User: Which surface of the CRISPR-associated endoribonuclease Cas2 does this nanobody cover?

Target: MFVVMAYDINVKRVNKALKIGRRYLSWTQNSLFEGELTKAQLAKLKAELKKVIKEDEDSIVFYLVRRPQYMERQVMGKEKGELGLIL

Starting binder: QVQLQESGGGLVQAGGSLRLSCTYSGQTDKIRMIGWFRQAPGKERETVATIWMFVGYIQYADAVKGRFTISRDNAKDTVYLEMNSLKPEDTAVYYCASLIFINIRTPEWNWGQGTQVTVSS

The predicted pose of the binder on its target:
């Protein structure tokens, strides 16, 4: 599946989160990662990130794109964005 | 802000080919994905093909696989939809749209005005 990961993580923790993200996805500028992941890889990525973030301060949003017709939104930590559009 | 301009639509016989162009401008460094969408009269808009601009990941709707090809020319800031083996059911207004991630809050869509494709039997 194609995954876009958007993040808003405190500077104290962001470098650890970026090192984790780079093992799974391609870092794009502007707080975004993107790339293809299996379900198992996505679960591992989420588990590793959960160990680093502070859930009442940090926010990570995953957009899962299985097909061009739809994009599923999943939030880890604090909800800081509006509900995303689903194709 | 991103601006999109479609061109290349028209009337074609079944089995024929057309090439659509989508030229994008403005805050183009913020574009994550560009896609082609279509809407036939009385039907809902549907996705045709998408390209993720940074990694080059491409997706097609099942109905167009093997017949349509999405591609890009970075030097011209243009995304193409090459449509082959056209069928009357491909008749629709075709839209180009871009997906921007300004921040973590919400992805934003920008839409072109559309170009008509008509496939006659």
């Amino acid at each position: 599946m194609f995954v876009v990961m958007a993040y808003d993580i405190n500077v104290k923790r962001v470098n650890k989160a970026l090192k984790i993200g780079r093992r799974y996805l391609s870092w794009t500028q502007n707080s975004l990662f993107e790339g293809e992941l299996t379900k198992a890889q996505l679960a591992k990525l989420k588990a590793e990130l959960k160990k680093v973030i502070k859930e009442d301060e940090d926010s990570i949003v995953f957009y899962l794109v299985r097909r061009p017709q739809y994009m599923e939104r999943q939030v880890m930590g604090k909800e800081k964005g509006e509900l995303g559009l689903i194709l | 802000q991103v601006q999109l301009q479609e061109s290349g639509g028209g009337l074609v016989q079944a089995g024929g080919s057309l090439r659509l162009s989508c030229t994008y401008s403005g805050q183009t460094d913020k574009i994550r994905m560009i896609g082609w969408f279509r809407q036939a009269p009385g039907k809902e808009r549907e996705t045709v093909a998408t390209i993720w601009m940074f990694v080059g990941y491409i997706q097609y709707a099942d109905a167009v696989k093997g017949r349509f090809t999405i591609s890009r020319d970075n030097a011209k800031d243009t995304v193409y939809l090459e449509m082959n083996s056209l069928k009357p059911e491909d008749t629709a207004v075709y839209y180009c749209a871009s997906l921007i991630f300004i921040n973590i809050r919400t992805p934003e869509w920008n839409w072109g005005q559309g170009t008509q494709v008509t496939v006659s039997s």

Expert: It covers a largely hydrophobic face of the target's strands, including F2, V4, L32, Y63, V65 and M71, plus loops around P68 and K80. The binder's CDR2 and CDR3 loops supply most contacts. Numbering runs sequentially along each chain, not by an antibody scheme. All structures and outcomes here are computed, not measured.

User: Each variant is made from and compared with the working design, the best so far. How does W52V+T106H affect the bound state?

Expert: It is predicted to be greatly destabilised. Binder W52 in CDR2 rests against target F2, V4 and V65, while binder T106 in CDR3 only grazes target E82. The variant has no reliable placement. Valine may be too small to cover that hydrophobic patch, though neither swap is tested alone.

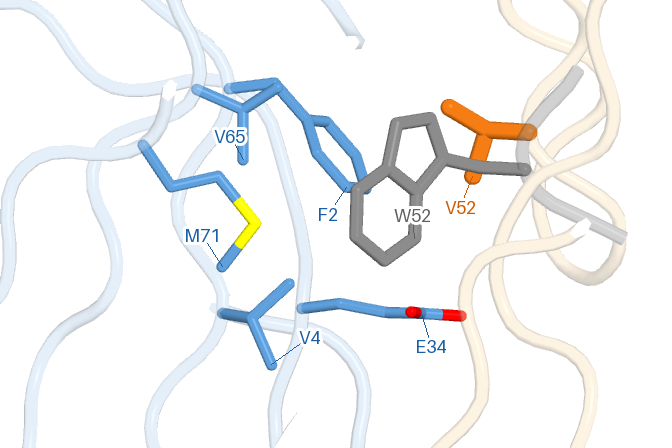
W52V near target F2, V4 and V65, with the old side chain gray, the new one orange and target residues blue. Throughout, dashed lines are the polar contacts of just the one model drawn; the text counts only contacts that most of the models share.

User: Give a verdict on R32N+Y57F+F101Y+P107E: tighter, looser or the same?

Expert: Much looser, by prediction. The swaps disturb all three binding loops: R32 hydrogen-bonds to target T28, Y57 meets target F2 and E36, and F101 and P107 share target Y63. Adding polarity around that ring may be costly, but no dependable bound structure emerges.

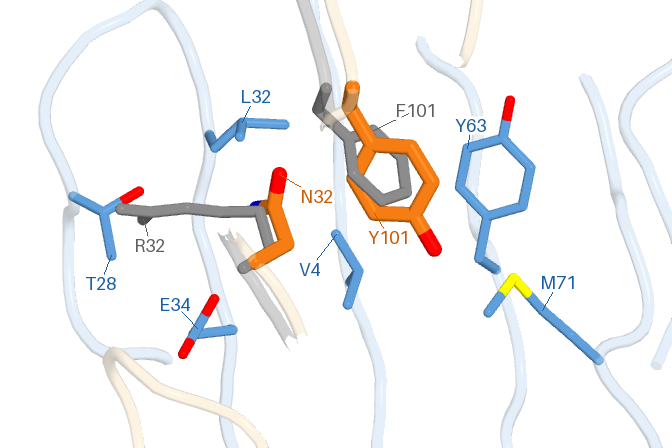
F101Y and R32N, laid onto the working design's pose, near target V4, T28, L32 and Y63.

User: Would F54Y+T106K compromise the binder's hold?

Expert: Unlikely; the predicted hold stays about the same. Either ring at binder position 54 leans on target T28, and binder K106 finds no lasting partner. The working design is unchanged.

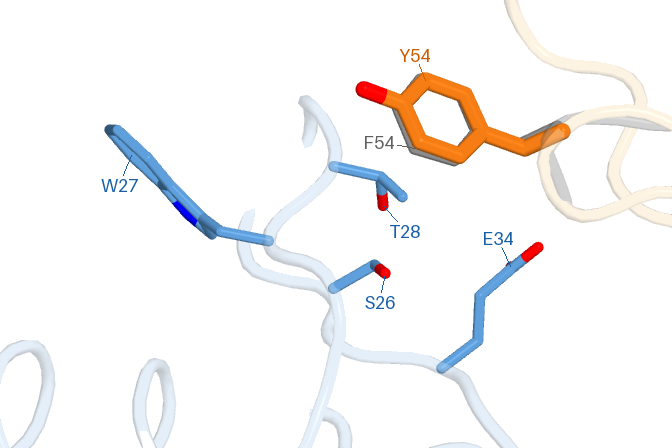
F54Y beside target S26, W27, T28 and E34.

User: True or false: R32P+Y57E+Q59R+I104L would favor binding.

Expert: False; it is predicted to disfavor binding. The binder gives up the arginine bonded to target T28 and the ring against target F2, and alters its residues beside target P68, A6 and Y7. Glutamate at 57 might repel target E36, but the new arrangement is uncertain.

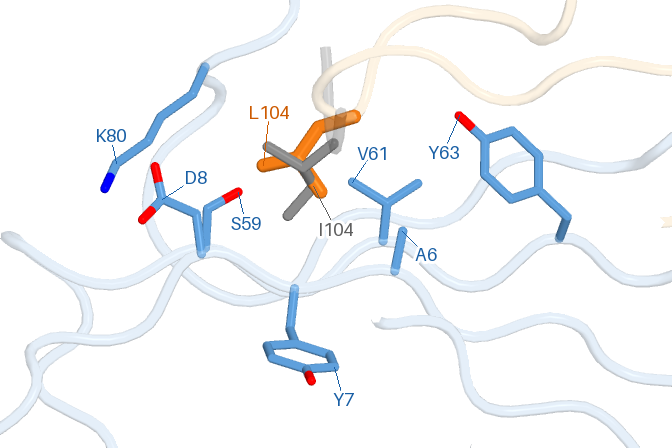
I104L among target A6, Y7, D8, S59 and V61.

User: What does T50I+Y57D+R105E+T106E do to the bound state?

Expert: It destabilises the modelled complex, leaving no trustworthy pose. Beforehand, binder T50 touches target P68, and binder R105 lies along target K80 and G81. The added acids could sit badly near target E36 and E82, though no single swap can be blamed.

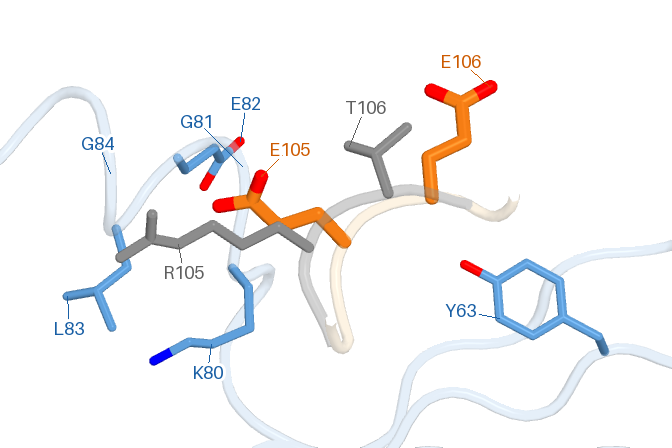
R105E and T106E near target K80, G81 and E82.

User: Is V55H tighter, looser or the same?

Expert: About the same in the prediction, so it is not kept. Histidine at this CDR2 position touches target F2 and E34 just as valine does, suggesting room for a larger, more polar side chain but little reward.

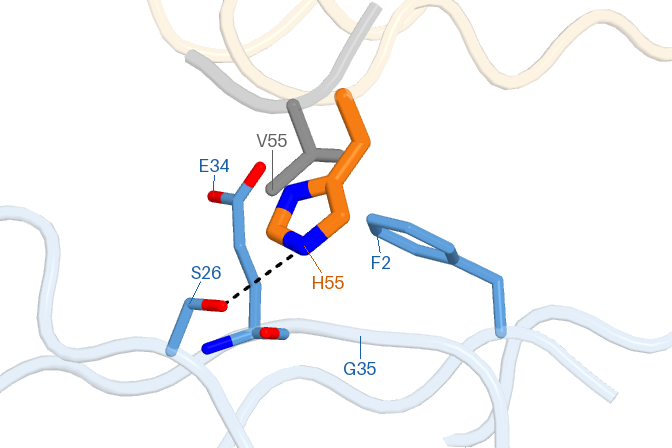
V55H beside target F2 and E34.

User: Is R32E likely to compromise the hold?

Expert: Yes, a weaker hold is expected. Binder R32 in CDR1 hydrogen-bonds to target T28 and lies against L32; the glutamate variant cannot be placed with confidence. Target E34 is close by, so repulsion between acids is a plausible cause.

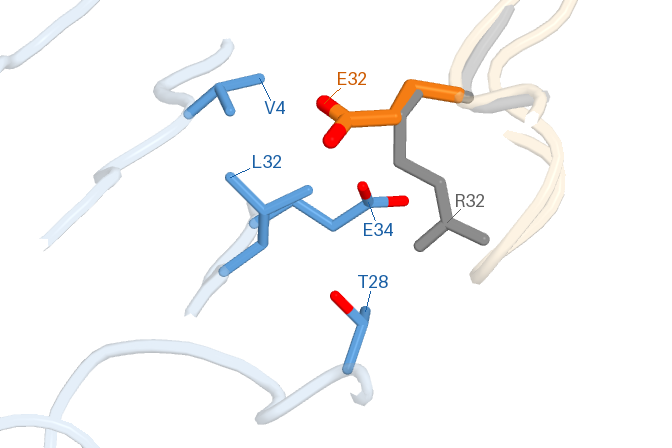
R32E, overlaid on the working design's pose, near target T28, L32 and E34.

User: True or false: Y57K+Q59I+F101E+I104T would help binding.

Expert: False; predicted binding is far weaker, with no settled pose. The binder loses the Y57 ring against target F2 and the F101 ring against target V4, L32 and Y63. Burying glutamate in that patch would probably be expensive, although the other swaps may contribute.

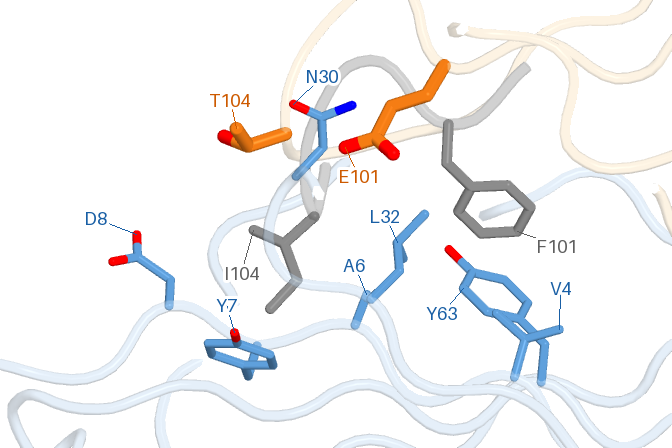
I104T and F101E, laid onto the working design's pose, near target V4, A6, L32 and Y63.

User: How would you characterise the impact of V55N+P107A?

Expert: The computed bound state is strongly destabilised. Binder V55 contacts target F2 and E34, and binder P107 sits against target Y63; their replacements' contacts are unresolved. Proline restricts the backbone, so alanine might loosen CDR3, but asparagine could also be responsible.

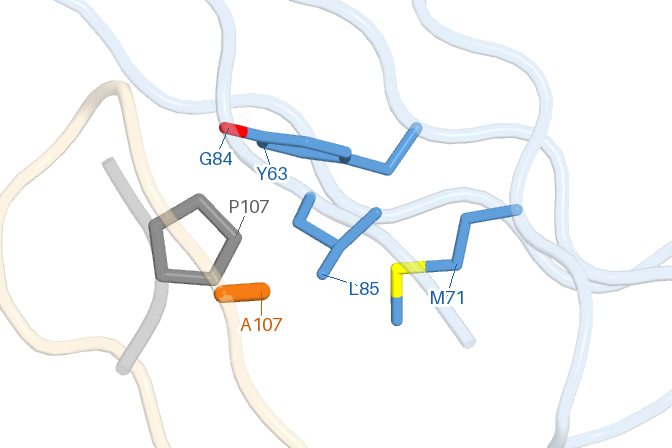
P107A near target Y63 and M71.

User: Your verdict on R105H?

Expert: Tighter, as modelled. Arginine at this CDR3 position simply rests on target K80 and G81. Histidine keeps the K80 contact and hydrogen-bonds to target R73, while the backbone of binder I104 gains a bond to target Y63. A compact, mostly neutral ring probably suits these positive neighbours better. R105H enters the working design.

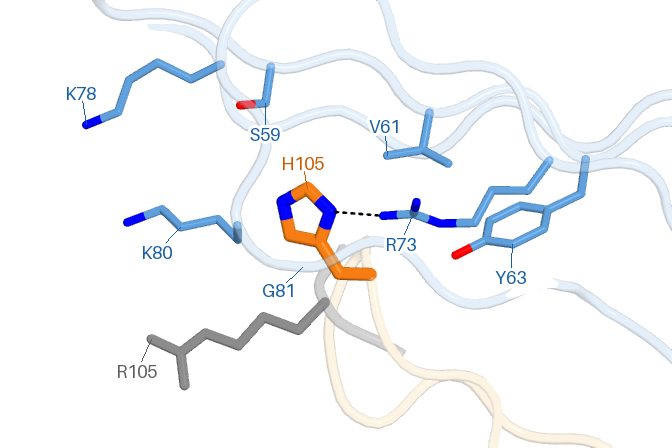
R105H among target Y63, R73, K80 and G81.

User: Would R32V+Q59Y weaken the grip?

Expert: Unlikely; it is predicted to tighten, and both swaps carry forward. Binder R32, by now salt-bridged to target E34, becomes a valine that only brushes the target. In CDR2, tyrosine takes over glutamine's contact with target P68, and aromatic rings often pack well on proline. Binder T47 gains a hydrogen bond to target Q69 and binder F54 reaches target Q29, while binder V55 leaves E34. The credit cannot be divided.

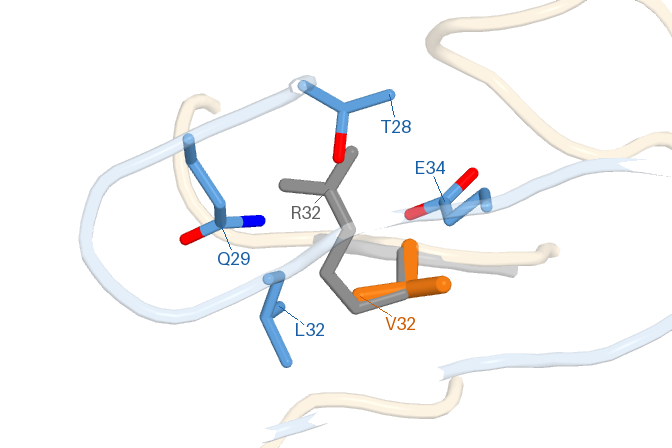
R32V near target T28, Q29, L32 and E34.

User: True or false: F54A would favor binding.

Expert: False; predicted binding is essentially unaffected, and F54 stays. Alanine still touches target T28 but loses Q29, which instead hydrogen-bonds to the backbone of binder K30. The ring appears dispensable.

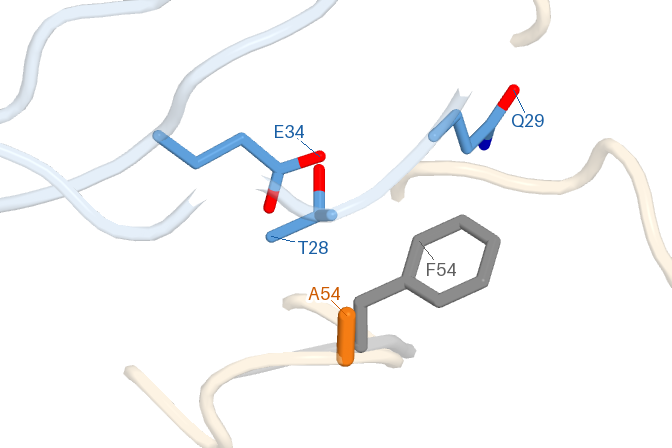
F54A beside target T28, Q29 and E34.

User: How does the bound state respond to D29S+T50A+Y57H+I100T?

Expert: It is predicted to be stabilised, and this becomes the working design. Binder A50 retains target P68, binder H57 retains target F2 and E36, and positions 29 and 100 make no persistent contact before or after. Binder M33 now reaches P68, perhaps because alanine leaves room. The binder's K30 backbone bonds to target Q29, while its T47 loses the bond to target Q69. Which swap helps is unclear.

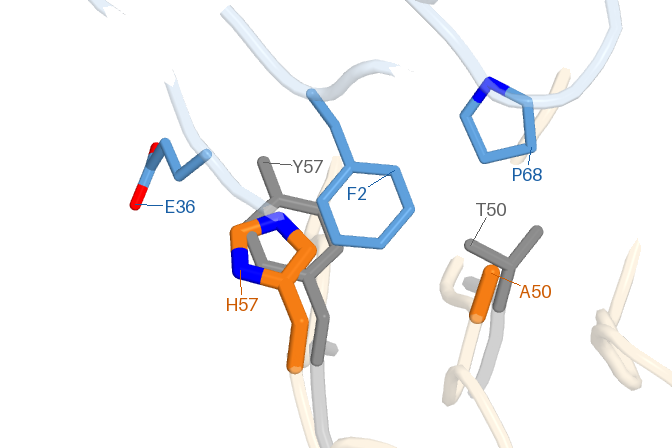
Y57H and T50A with target F2, E36 and P68.

User: Tighter, looser or the same with F101Y?

Expert: Far looser, according to the prediction. Tyrosine touches the same target V4, L32 and Y63, but binder I104 loses target S59 and V61, and binder K30 loses its backbone bond. Only a hydroxyl is added, so this hydrophobic site seems intolerant of its polarity or bulk.

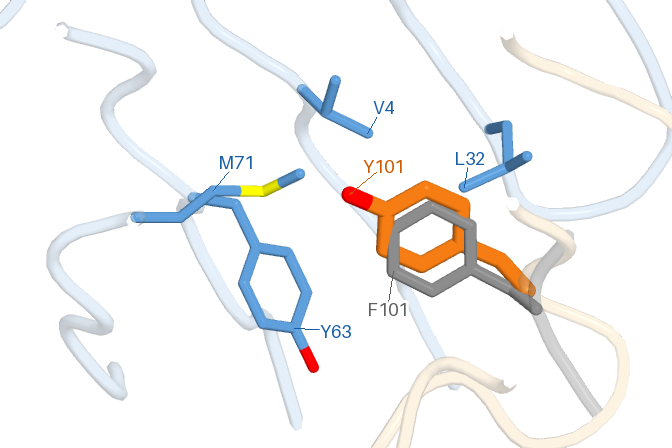
F101Y among target V4, L32, Y63 and M71.

User: Would Y59F+I104F compromise the hold?

Expert: Yes, the expected loss is large. Binder F59 keeps tyrosine's contacts with target R67 and P68. Binder I104 nestles among target A6, Y7, D8, S59 and V61, with a backbone bond to Y63; phenylalanine loses V61 and that bond. Binder H105 also loses its bond to target R73. Despite some new contacts elsewhere, the ring may be pushing CDR3 out of position.

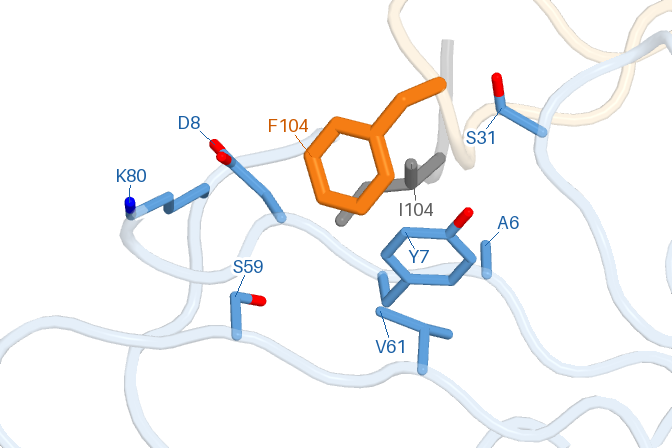
I104F among target A6, Y7, D8, S59 and V61.

User: True or false: I31V+V55P+H105M+P107N would improve binding.

Expert: False; it is computed to disfavor binding heavily, and no convincing pose remains. Methionine cannot reproduce binder H105's side-chain bond to target R73, and asparagine replaces the proline against target Y63 and M71. Either could matter, as could constraining CDR2 with proline beside target F2.

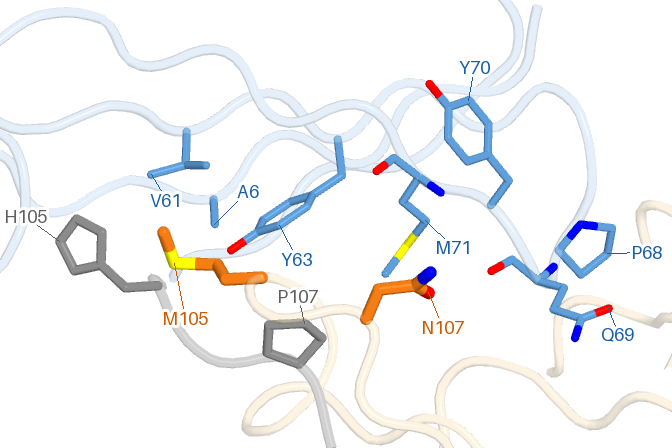
H105M and P107N, overlaid on the working design's pose, near target V61, Y63 and M71.

User: What is the impact of I104M on the bound state?

Expert: It is severely destabilised in the model. Methionine keeps only target Y7 and D8, losing A6, S59, V61 and the backbone bond to Y63. Binder H105 loses its bond to target R73, and binder P107 leaves target M71. Isoleucine's compact, branched shape seems to seat the whole loop.

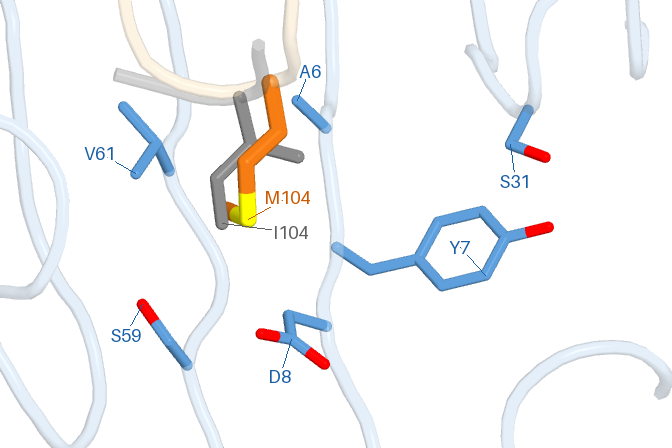
I104M near target A6, Y7, D8, S59 and V61.

User: And the verdict on I31S+F54H+Y59W+F101I?

Expert: Looser, by prediction. Binder H54 adds a hydrogen bond to target Q29, binder W59 adds one to the backbone of target R66, and position 31 still skims Q29. However, binder I101 no longer reaches target V4. That lost packing may outweigh the new bonds, though it is not isolated.

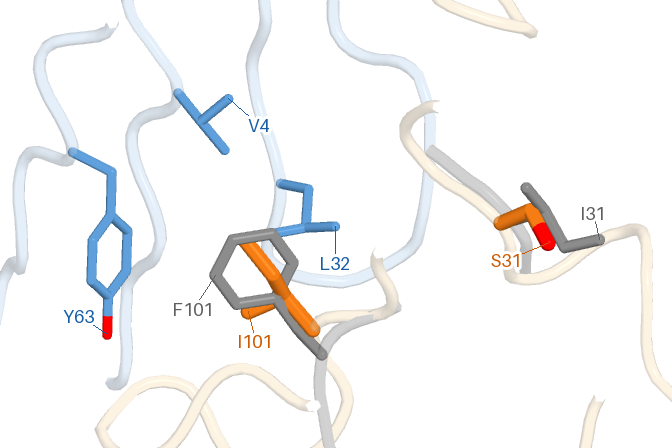
F101I and I31S, with target V4, L32 and Y63.

User: Is F54N likely to compromise the hold?

Expert: Unlikely; the modelled hold is about the same, so the swap is not adopted. Asparagine keeps target T28 and trades packing on Q29 for a hydrogen bond to E34, while binder H57 bonds to target E36. Such bonds may merely replace those made with water.

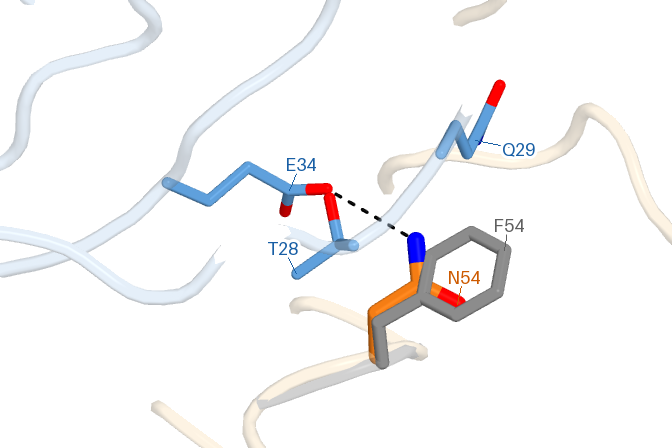
F54N beside target T28, Q29 and E34.

User: Which design comes out best overall?

Expert: The one carrying D29S+R32V+T50A+Y57H+Q59Y+I100T+R105H. It is predicted to bind far better than the start, with a confidently modelled interface.

Final binder: QVQLQESGGGLVQAGGSLRLSCTYSGQTSKIVMIGWFRQAPGKERETVAAIWMFVGHIYYADAVKGRFTISRDNAKDTVYLEMNSLKPEDTAVYYCASLTFINIHTPEWNWGQGTQVTVSS

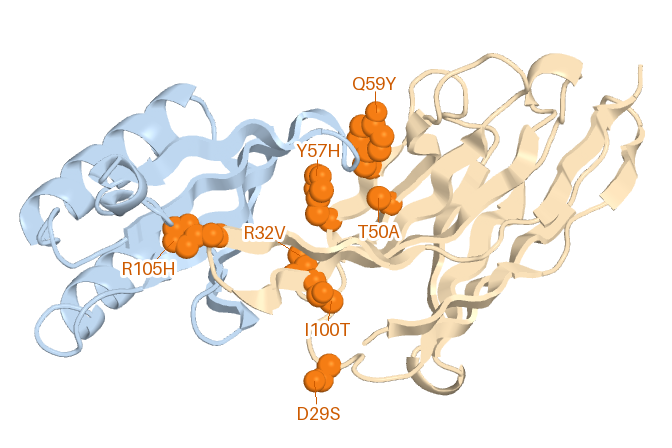
The final complex, target pale blue and binder pale orange, with side chains that differ from the start as orange spheres.

User: What does this target want from a binder?

Expert: The predictions favor a closely fitted CDR3: phenylalanine at 101 against target V4, L32 and Y63, isoleucine at 104 with its backbone bonded to target Y63, and histidine at 105 reaching target R73. Combined swaps suggest, less firmly, keeping binder W52 and P107 on the hydrophobic face, histidine at 57 by target F2 and E36, and small A50 and aromatic Y59 around target P68.

Binder position 54 tolerates varied side chains, and 55 accepts histidine. The predictions argue against a hydroxyl on the ring at 101, a longer or bulkier residue at 104, and acids facing target E34 or, less certainly, E36.